Mutating a nanobody against a PLAT domain-containing protein

The target is a PLAT domain-containing protein from Flavobacteriales, or possibly one domain of it.

Target sequence: MKNLKFVFISFSILLMSCHKHNEATNADITLIEPMEGDTLLFGEELHAEGTIVGDGELHGYSLNMINQTTGETLLTKATSDHAETYSFHEHWVNSVTDTSNVKIIVEVELNHDGDMTSKEINVVCLPQ

Starting nanobody, numbered sequentially along the chain: EVQLVESGGGLVQAGGSLRLSCVASGISSFLAVMAWYRQPPGNERDWVATILGSSTIYADSVKGRFTVSRDNAKNTLYLQMNSLEPEDTATYYCWDEANKIWGQGTLVTVSS

Structure prediction before any mutation:
Amino acid sequence: MKNLKFVFISFSILLMSCHKHNEATNADITLIEPMEGDTLLFGEELHAEGTIVGDGELHGYSLNMINQTTGETLLTKATSDHAETYSFHEHWVNSVTDTSNVKIIVEVELNHDGDMTSKEINVVCLPQ
Amino acid sequence: EVQLVESGGGLVQAGGSLRLSCVASGISSFLAVMAWYRQPPGNERDWVATILGSSTIYADSVKGRFTVSRDNAKNTLYLQMNSLEPEDTATYYCWDEANKIWGQGTLVTVSS
């Protein structure tokens, strides 16, 4: 009789513990392309390609490409979908009008608490 | 629909500080790209700073003097401006990249 009550209580506690354990505490961001310090000629296609692998469930990511000379956002991709991994492969054709430093920033949200990790690289884009 | 309202502008002496605020009404993503621009009198709008998630980027003319930040719970973007110079005199605008909208602007005047 008393054993049945303990079984129900244990089941409830286990469910709550399992839910908490699914959240990521870390993520590994791999940027396959471009590489730090790459130079793109006018008209060349930039491939922003990589993966994000969490040690648990991730709560979204963004990929942004910003012209640091002008402030222009050249490319943006984002999702709030929860997953343990993300893959991205985005394209942009170099159309800058002046020699520009371009920053590629990947950010991932690890959990509900707003913990994040990020990776960034810089490339140079040349005009015609 | 998202709306942006800037505040905190005013008259300040050179060397002084001001903090601008931009309140976003409507839906704002934690990962959203937000920016500050400024338009000096009689000139075009110039980029000042961008924030994306936890990352910040600054125009060369303001690096080390200005700091952009945000409070996601309040849907508010901030620009802390220190060591102000007369060249910083402008109307300051908030920009939401996802929705392609500007705020109304707040005037900052830096006197000699």

All structures and binding outcomes here are computed predictions, not laboratory measurements.

Is I57->Y favourable or unfavourable for binding?

Prediction: Strongly unfavourable. In the starting nanobody, our first working design, I57 of the CDR2 loop rests against the target's I66, Q68, K103 and I105. With tyrosine there, the binder cannot be placed reliably, which suggests that the ring is too bulky for this partly hydrophobic patch.

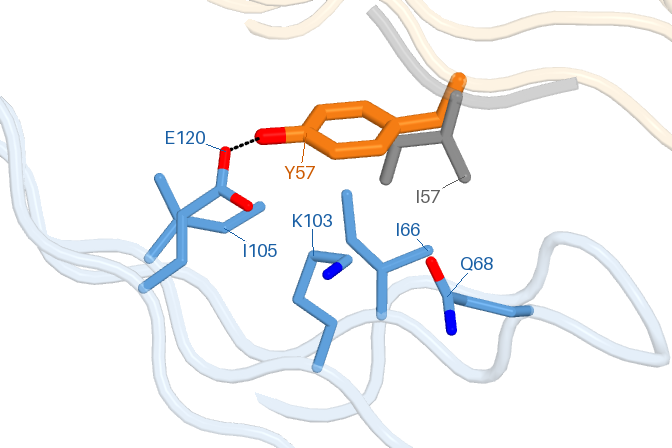
I57->Y, with the old side chain in gray, the new one in orange, and target residues including I66, Q68, K103 and I105 in blue. Only one of the repeated predictions is pictured each time, with dashes for its possible hydrogen bonds; the discussion ignores those that don't recur across predictions.

Is the L31->Q mutant an improvement or a regression over the working design?

Prediction: A regression. L31, in CDR1, lies against the target's Y61 and S62, whereas glutamine meets the target's A78 instead. A polar amide probably replaces leucine's hydrophobic packing poorly.

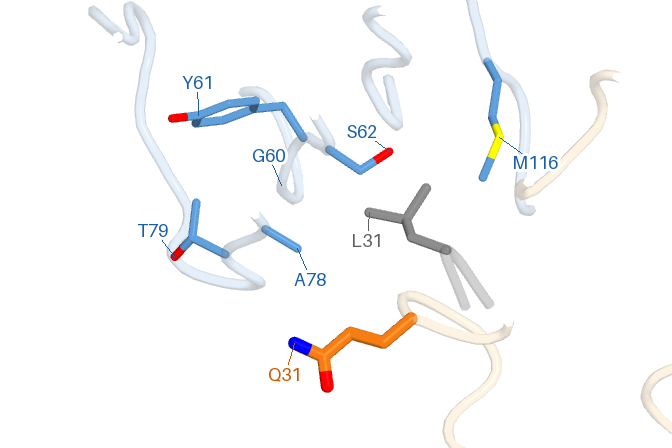
L31->Q beside target residues Y61, S62 and A78.

L52->K: keep or toss?

Prediction: Toss; modelled binding is far worse. L52, in CDR2, touches the target's I66 and I105, and the mutant has no convincing bound arrangement. Burying a charge against these isoleucines is likely to be costly.

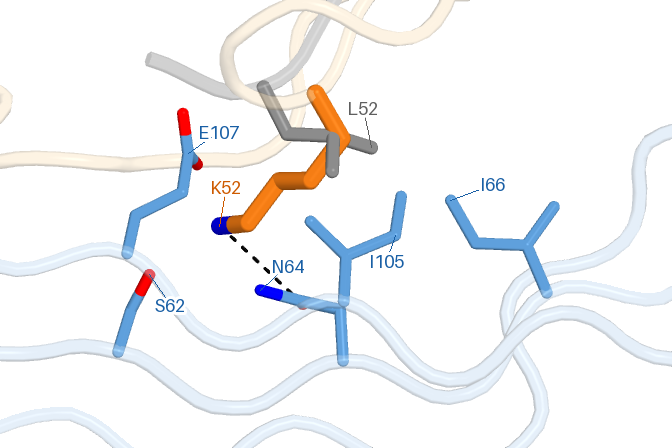
L52->K near the target's I66, I105 and E107.

If we make T50->Y, do we lose affinity?

Prediction: Yes, expected affinity falls sharply. T50 of CDR2 only grazes the target's G71, yet tyrosine leaves the binder's placement uncertain. A residue that makes little contact may still have little room to grow.

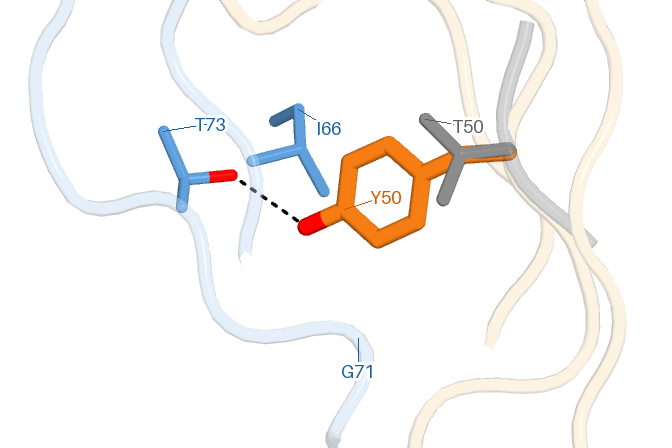
T50->Y with target residues I66, G71 and T73.

Does I57->S favour or disfavour binding?

Prediction: It heavily disfavours it. Serine is too short and polar to mimic isoleucine against the target's I66 and I105, and no dependable complex emerges. Together with the tyrosine result, this points to a need for a medium-sized hydrophobic side chain.

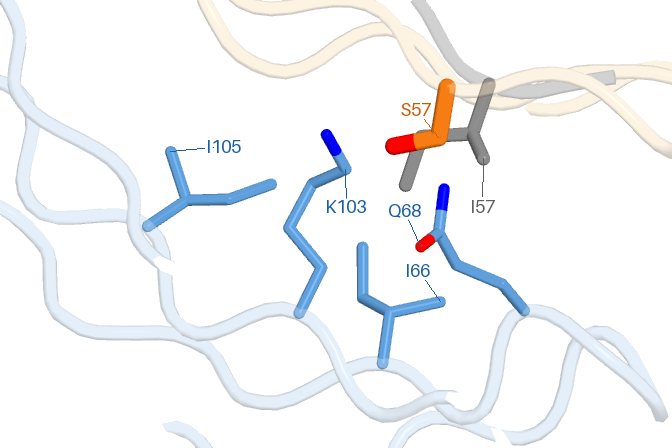
I57->S among the target's I66, Q68, K103 and I105.

Does S55->M improve on the working design or fall behind it?

Prediction: Neither; it performs on par, and serine stays. S55 of CDR2 hydrogen bonds to the target's E107 through its backbone and side chain. Methionine trades those bonds for contact with the target's I105, apparently an even exchange.

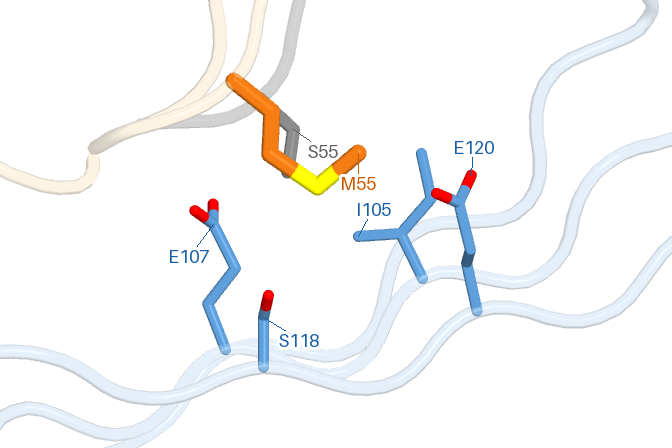
S55->M beside target residues I105 and E107.

F30->W + L31->F + L52->I + S55->G: keep or toss?

Prediction: Toss; computed binding worsens greatly. W30 retains the old contacts with the target's E109 and M116, and I52 adds the target's N64 to I66 and I105. But F31 and G55 make no lasting contact, and the binder's S54 loses a hydrogen bond to the target's E107. Those losses may explain the drop, though no single substitution can be blamed.

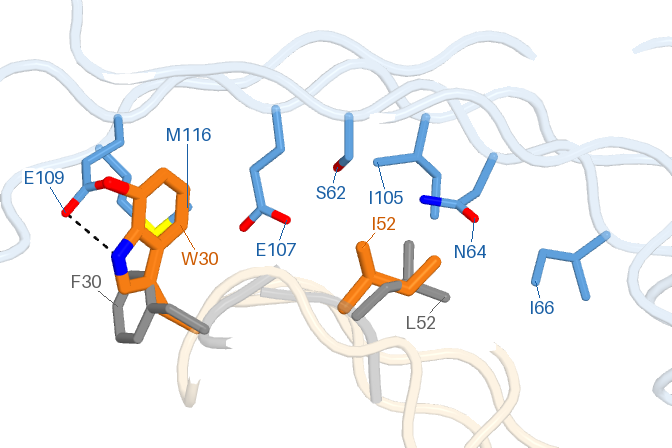
L52->I and F30->W with the target's N64, I66, I105, E109 and M116.

Does F30->Y + L52->Q + S55->G + E97->D cost us affinity?

Prediction: Yes, modelled affinity drops steeply. The original residues span the site, from F30 on the target's M116 to E97 of CDR3 on its T73, and the mutant cannot be positioned with confidence. A polar residue at binder position 52 is one suspect among several.

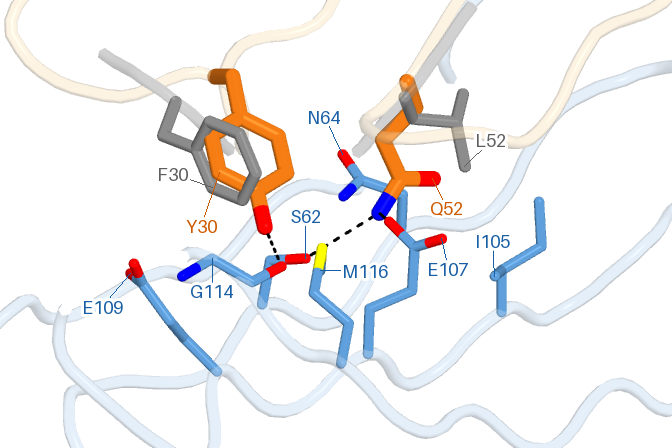
L52->Q and F30->Y near target residues I105, E107, E109 and M116.

Is T50->Q favourable or unfavourable?

Prediction: Very unfavourable. Threonine's light touch on the target's G71 gives way to an uncertain complex. Glutamine and tyrosine differ chemically but are both larger than threonine, so crowding is a plausible common cause.

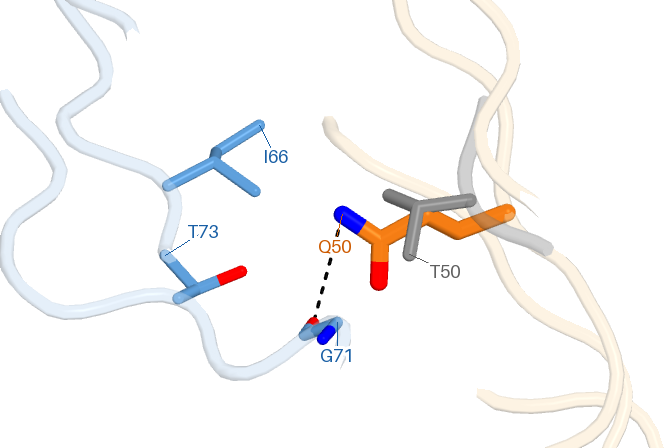
T50->Q beside the target's I66, G71 and T73.

Is F30->H a step forward or a step back?

Prediction: A step forward, and it enters the working design. In CDR1, F30 leans on the target's E109 and M116. Histidine gives up M116 but stays against E109 and hydrogen bonds to it, something a phenylalanine ring cannot do. That bond may account for the gain.

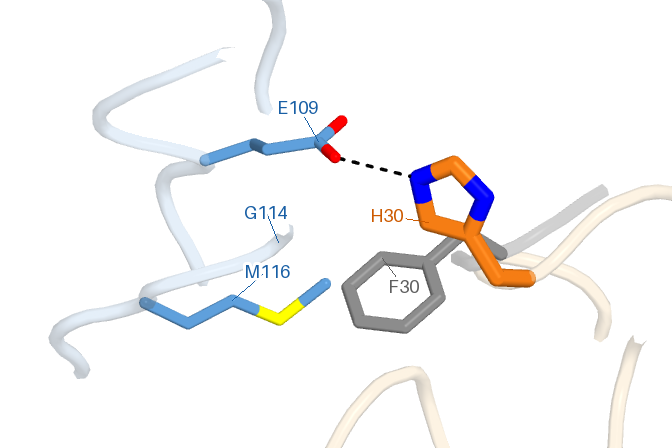
F30->H with target residues E109, G114 and M116.

H30->Y + L52->R + I57->H + E97->Q: keep or toss?

Prediction: Toss; expected binding is much poorer. The old residues meet the target's E109, its patch around I66, and its T73, while the mutant finds no trustworthy fit. Making binder positions 52 and 57 charged or polar probably hurts, although the effects cannot be separated.

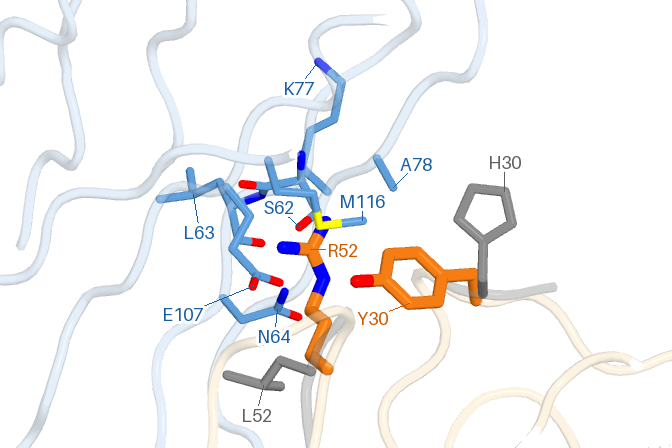
L52->R and H30->Y, overlaid on the working design's pose, near the target's S62, N64, E107 and M116.

If we make E97->T, does affinity suffer?

Prediction: Yes, computed affinity falls a long way. Threonine touches the target's T73 as glutamate does, but elsewhere the binder's L52 loses contact with the target's I66. The local contacts do not explain so large a drop.

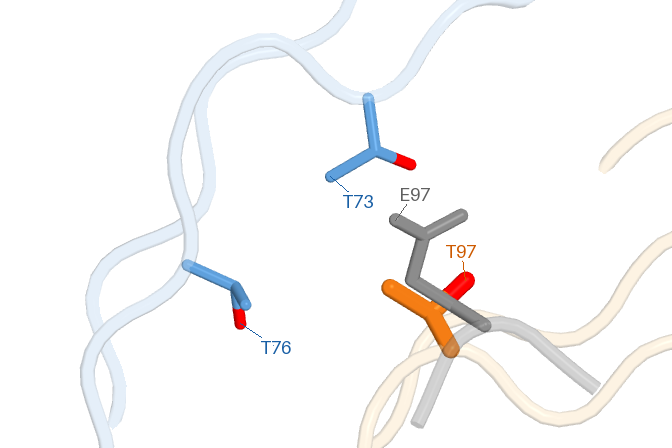
E97->T beside target residues T73 and T76.

Is S54->I helpful or harmful to binding?

Prediction: Helpful, so it is carried forward. This CDR2 position loses its side-chain hydrogen bond to the target's E107 but keeps the backbone one, and isoleucine now reaches the target's M116, T117 and S118. The binder's L52 also gains contact with E107. The added packing seems to outweigh the lost bond.

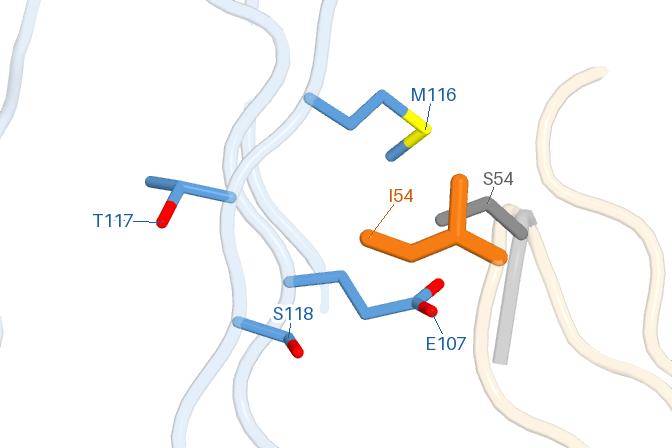
S54->I with the target's E107, M116, T117 and S118.

Is the E97->N mutant better or worse than the working design?

Prediction: Neither; it is about level and is not adopted. Asparagine preserves the contact with the target's T73, while the binder's I54 slips off the target's S118 at no evident cost.

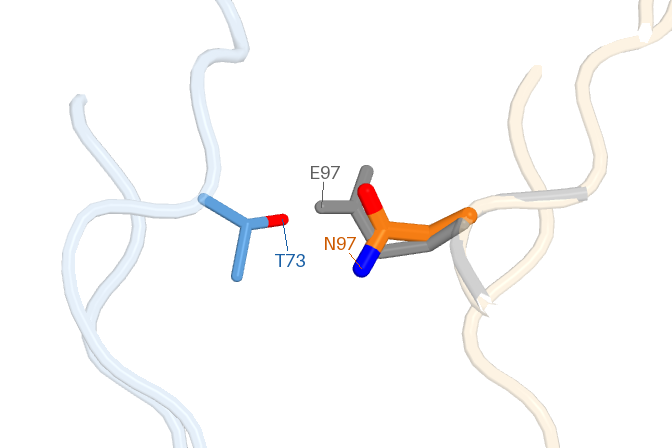
E97->N next to target residue T73.

L31->Y: keep or toss?

Prediction: Either; modelled binding is essentially unchanged, and leucine remains. By now L31 only brushes the target's Y61, T79 and M116. Tyrosine settles against the target's E109 and M116 and hydrogen bonds to E109. The contacts do not show why this brings no gain.

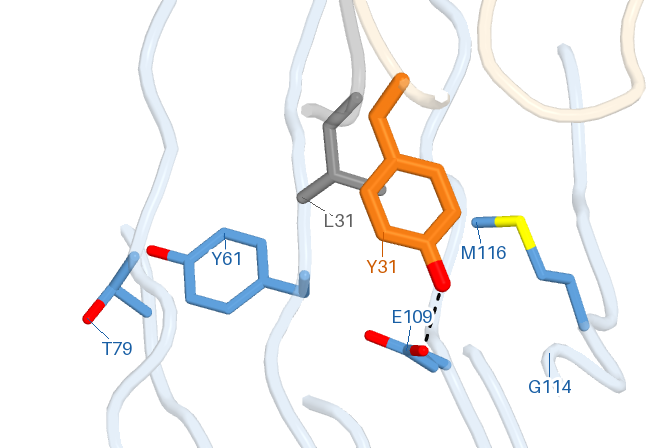
L31->Y near the target's Y61, T79, E109 and M116.

If we make H30->I + L31->F + I57->L + E97->N, do we lose affinity?

Prediction: No, expected affinity rises, and this mutant becomes the working design. H30 no longer has a stable contact at this stage, whereas I30 meets the target's E109 and M116. F31 replaces leucine's glancing touch by spreading over the target's G60, Y61, S62, A78 and M116. L57 and N97 keep their predecessors' partners. Fuller CDR1 packing is a likely reason, but no substitution earns the credit alone, and F31 makes no lasting contact in the earlier combination.

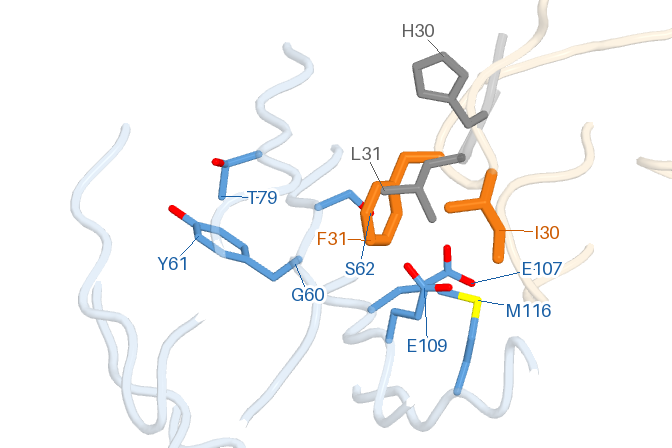
L31->F and H30->I with target residues G60, Y61, S62, E109 and M116.

Is I30->F + F31->N + L57->M + N97->Y favourable or unfavourable?

Prediction: Unfavourable by a wide margin. F30 keeps the target's E109 but exchanges M116 for G60 and Y61, and N31 merely skims Y61 and S62. M57 and Y97 hold the same partners as before. Losing the ring at binder position 31 may matter most, though it is not tested alone.

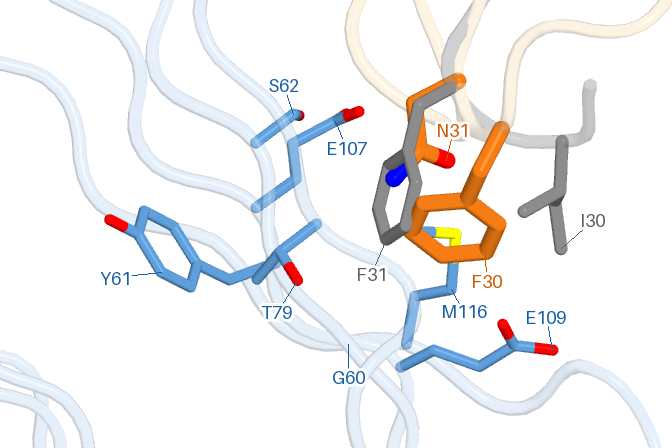
F31->N and I30->F near the target's G60, Y61, S62, E109 and M116.

Is I30->T an improvement or a regression?

Prediction: Neither; it roughly matches the working design, which keeps isoleucine. Threonine stays against the target's M116 and lets go of E109, suggesting that the latter contact is dispensable here.

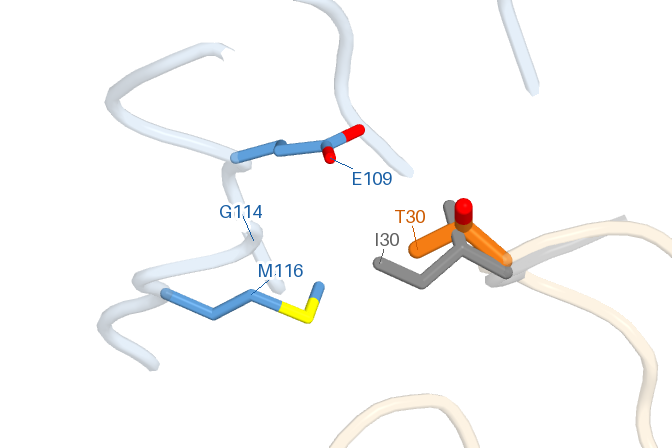
I30->T beside target residues E109, G114 and M116.

The best design overall is F30->I + L31->F + S54->I + I57->L + E97->N. It is predicted to bind far better than the starting nanobody, with a confidently modelled interface.

Final sequence: EVQLVESGGGLVQAGGSLRLSCVASGISSIFAVMAWYRQPPGNERDWVATILGISTLYADSVKGRFTVSRDNAKNTLYLQMNSLEPEDTATYYCWDNANKIWGQGTLVTVSS

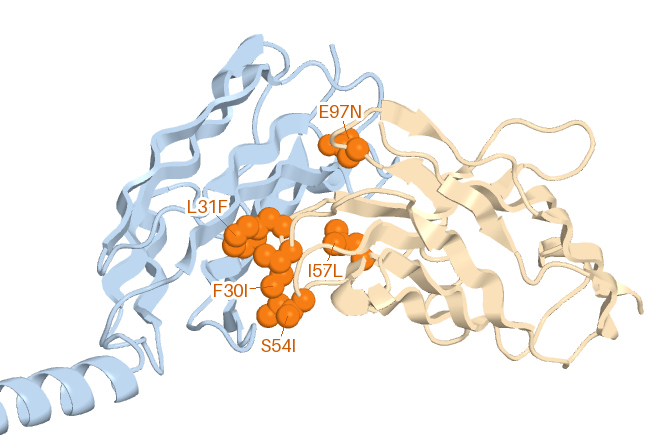
The final complex, with the target in pale blue, the binder in pale orange, and side chains that differ from the start as orange spheres.

So what does this target want? The predictions favour medium-sized aliphatic side chains at binder positions 52 and 57, covering the target's I66 and I105. Alongside them, the binder's backbone at 53 to 55 hydrogen bonds to the target's E107, and isoleucine at 54 extends the packing to the target's M116, T117 and S118. In CDR1, the best combination puts phenylalanine at 31 over the target's G60 to S62, while position 30 accepts isoleucine or threonine. The binder's Y37, W47 and Y58 hold the target loop from Q68 to G71, and glutamate or asparagine at 97 suits the target's T73.

The predictions argue against enlarging the binder's T50, and against lysine at 52, tyrosine or serine at 57, glutamine at 31 and threonine at 97. Overall, they favour preserving CDR2's hydrophobic contacts and backbone hydrogen bonds while adding packing around them.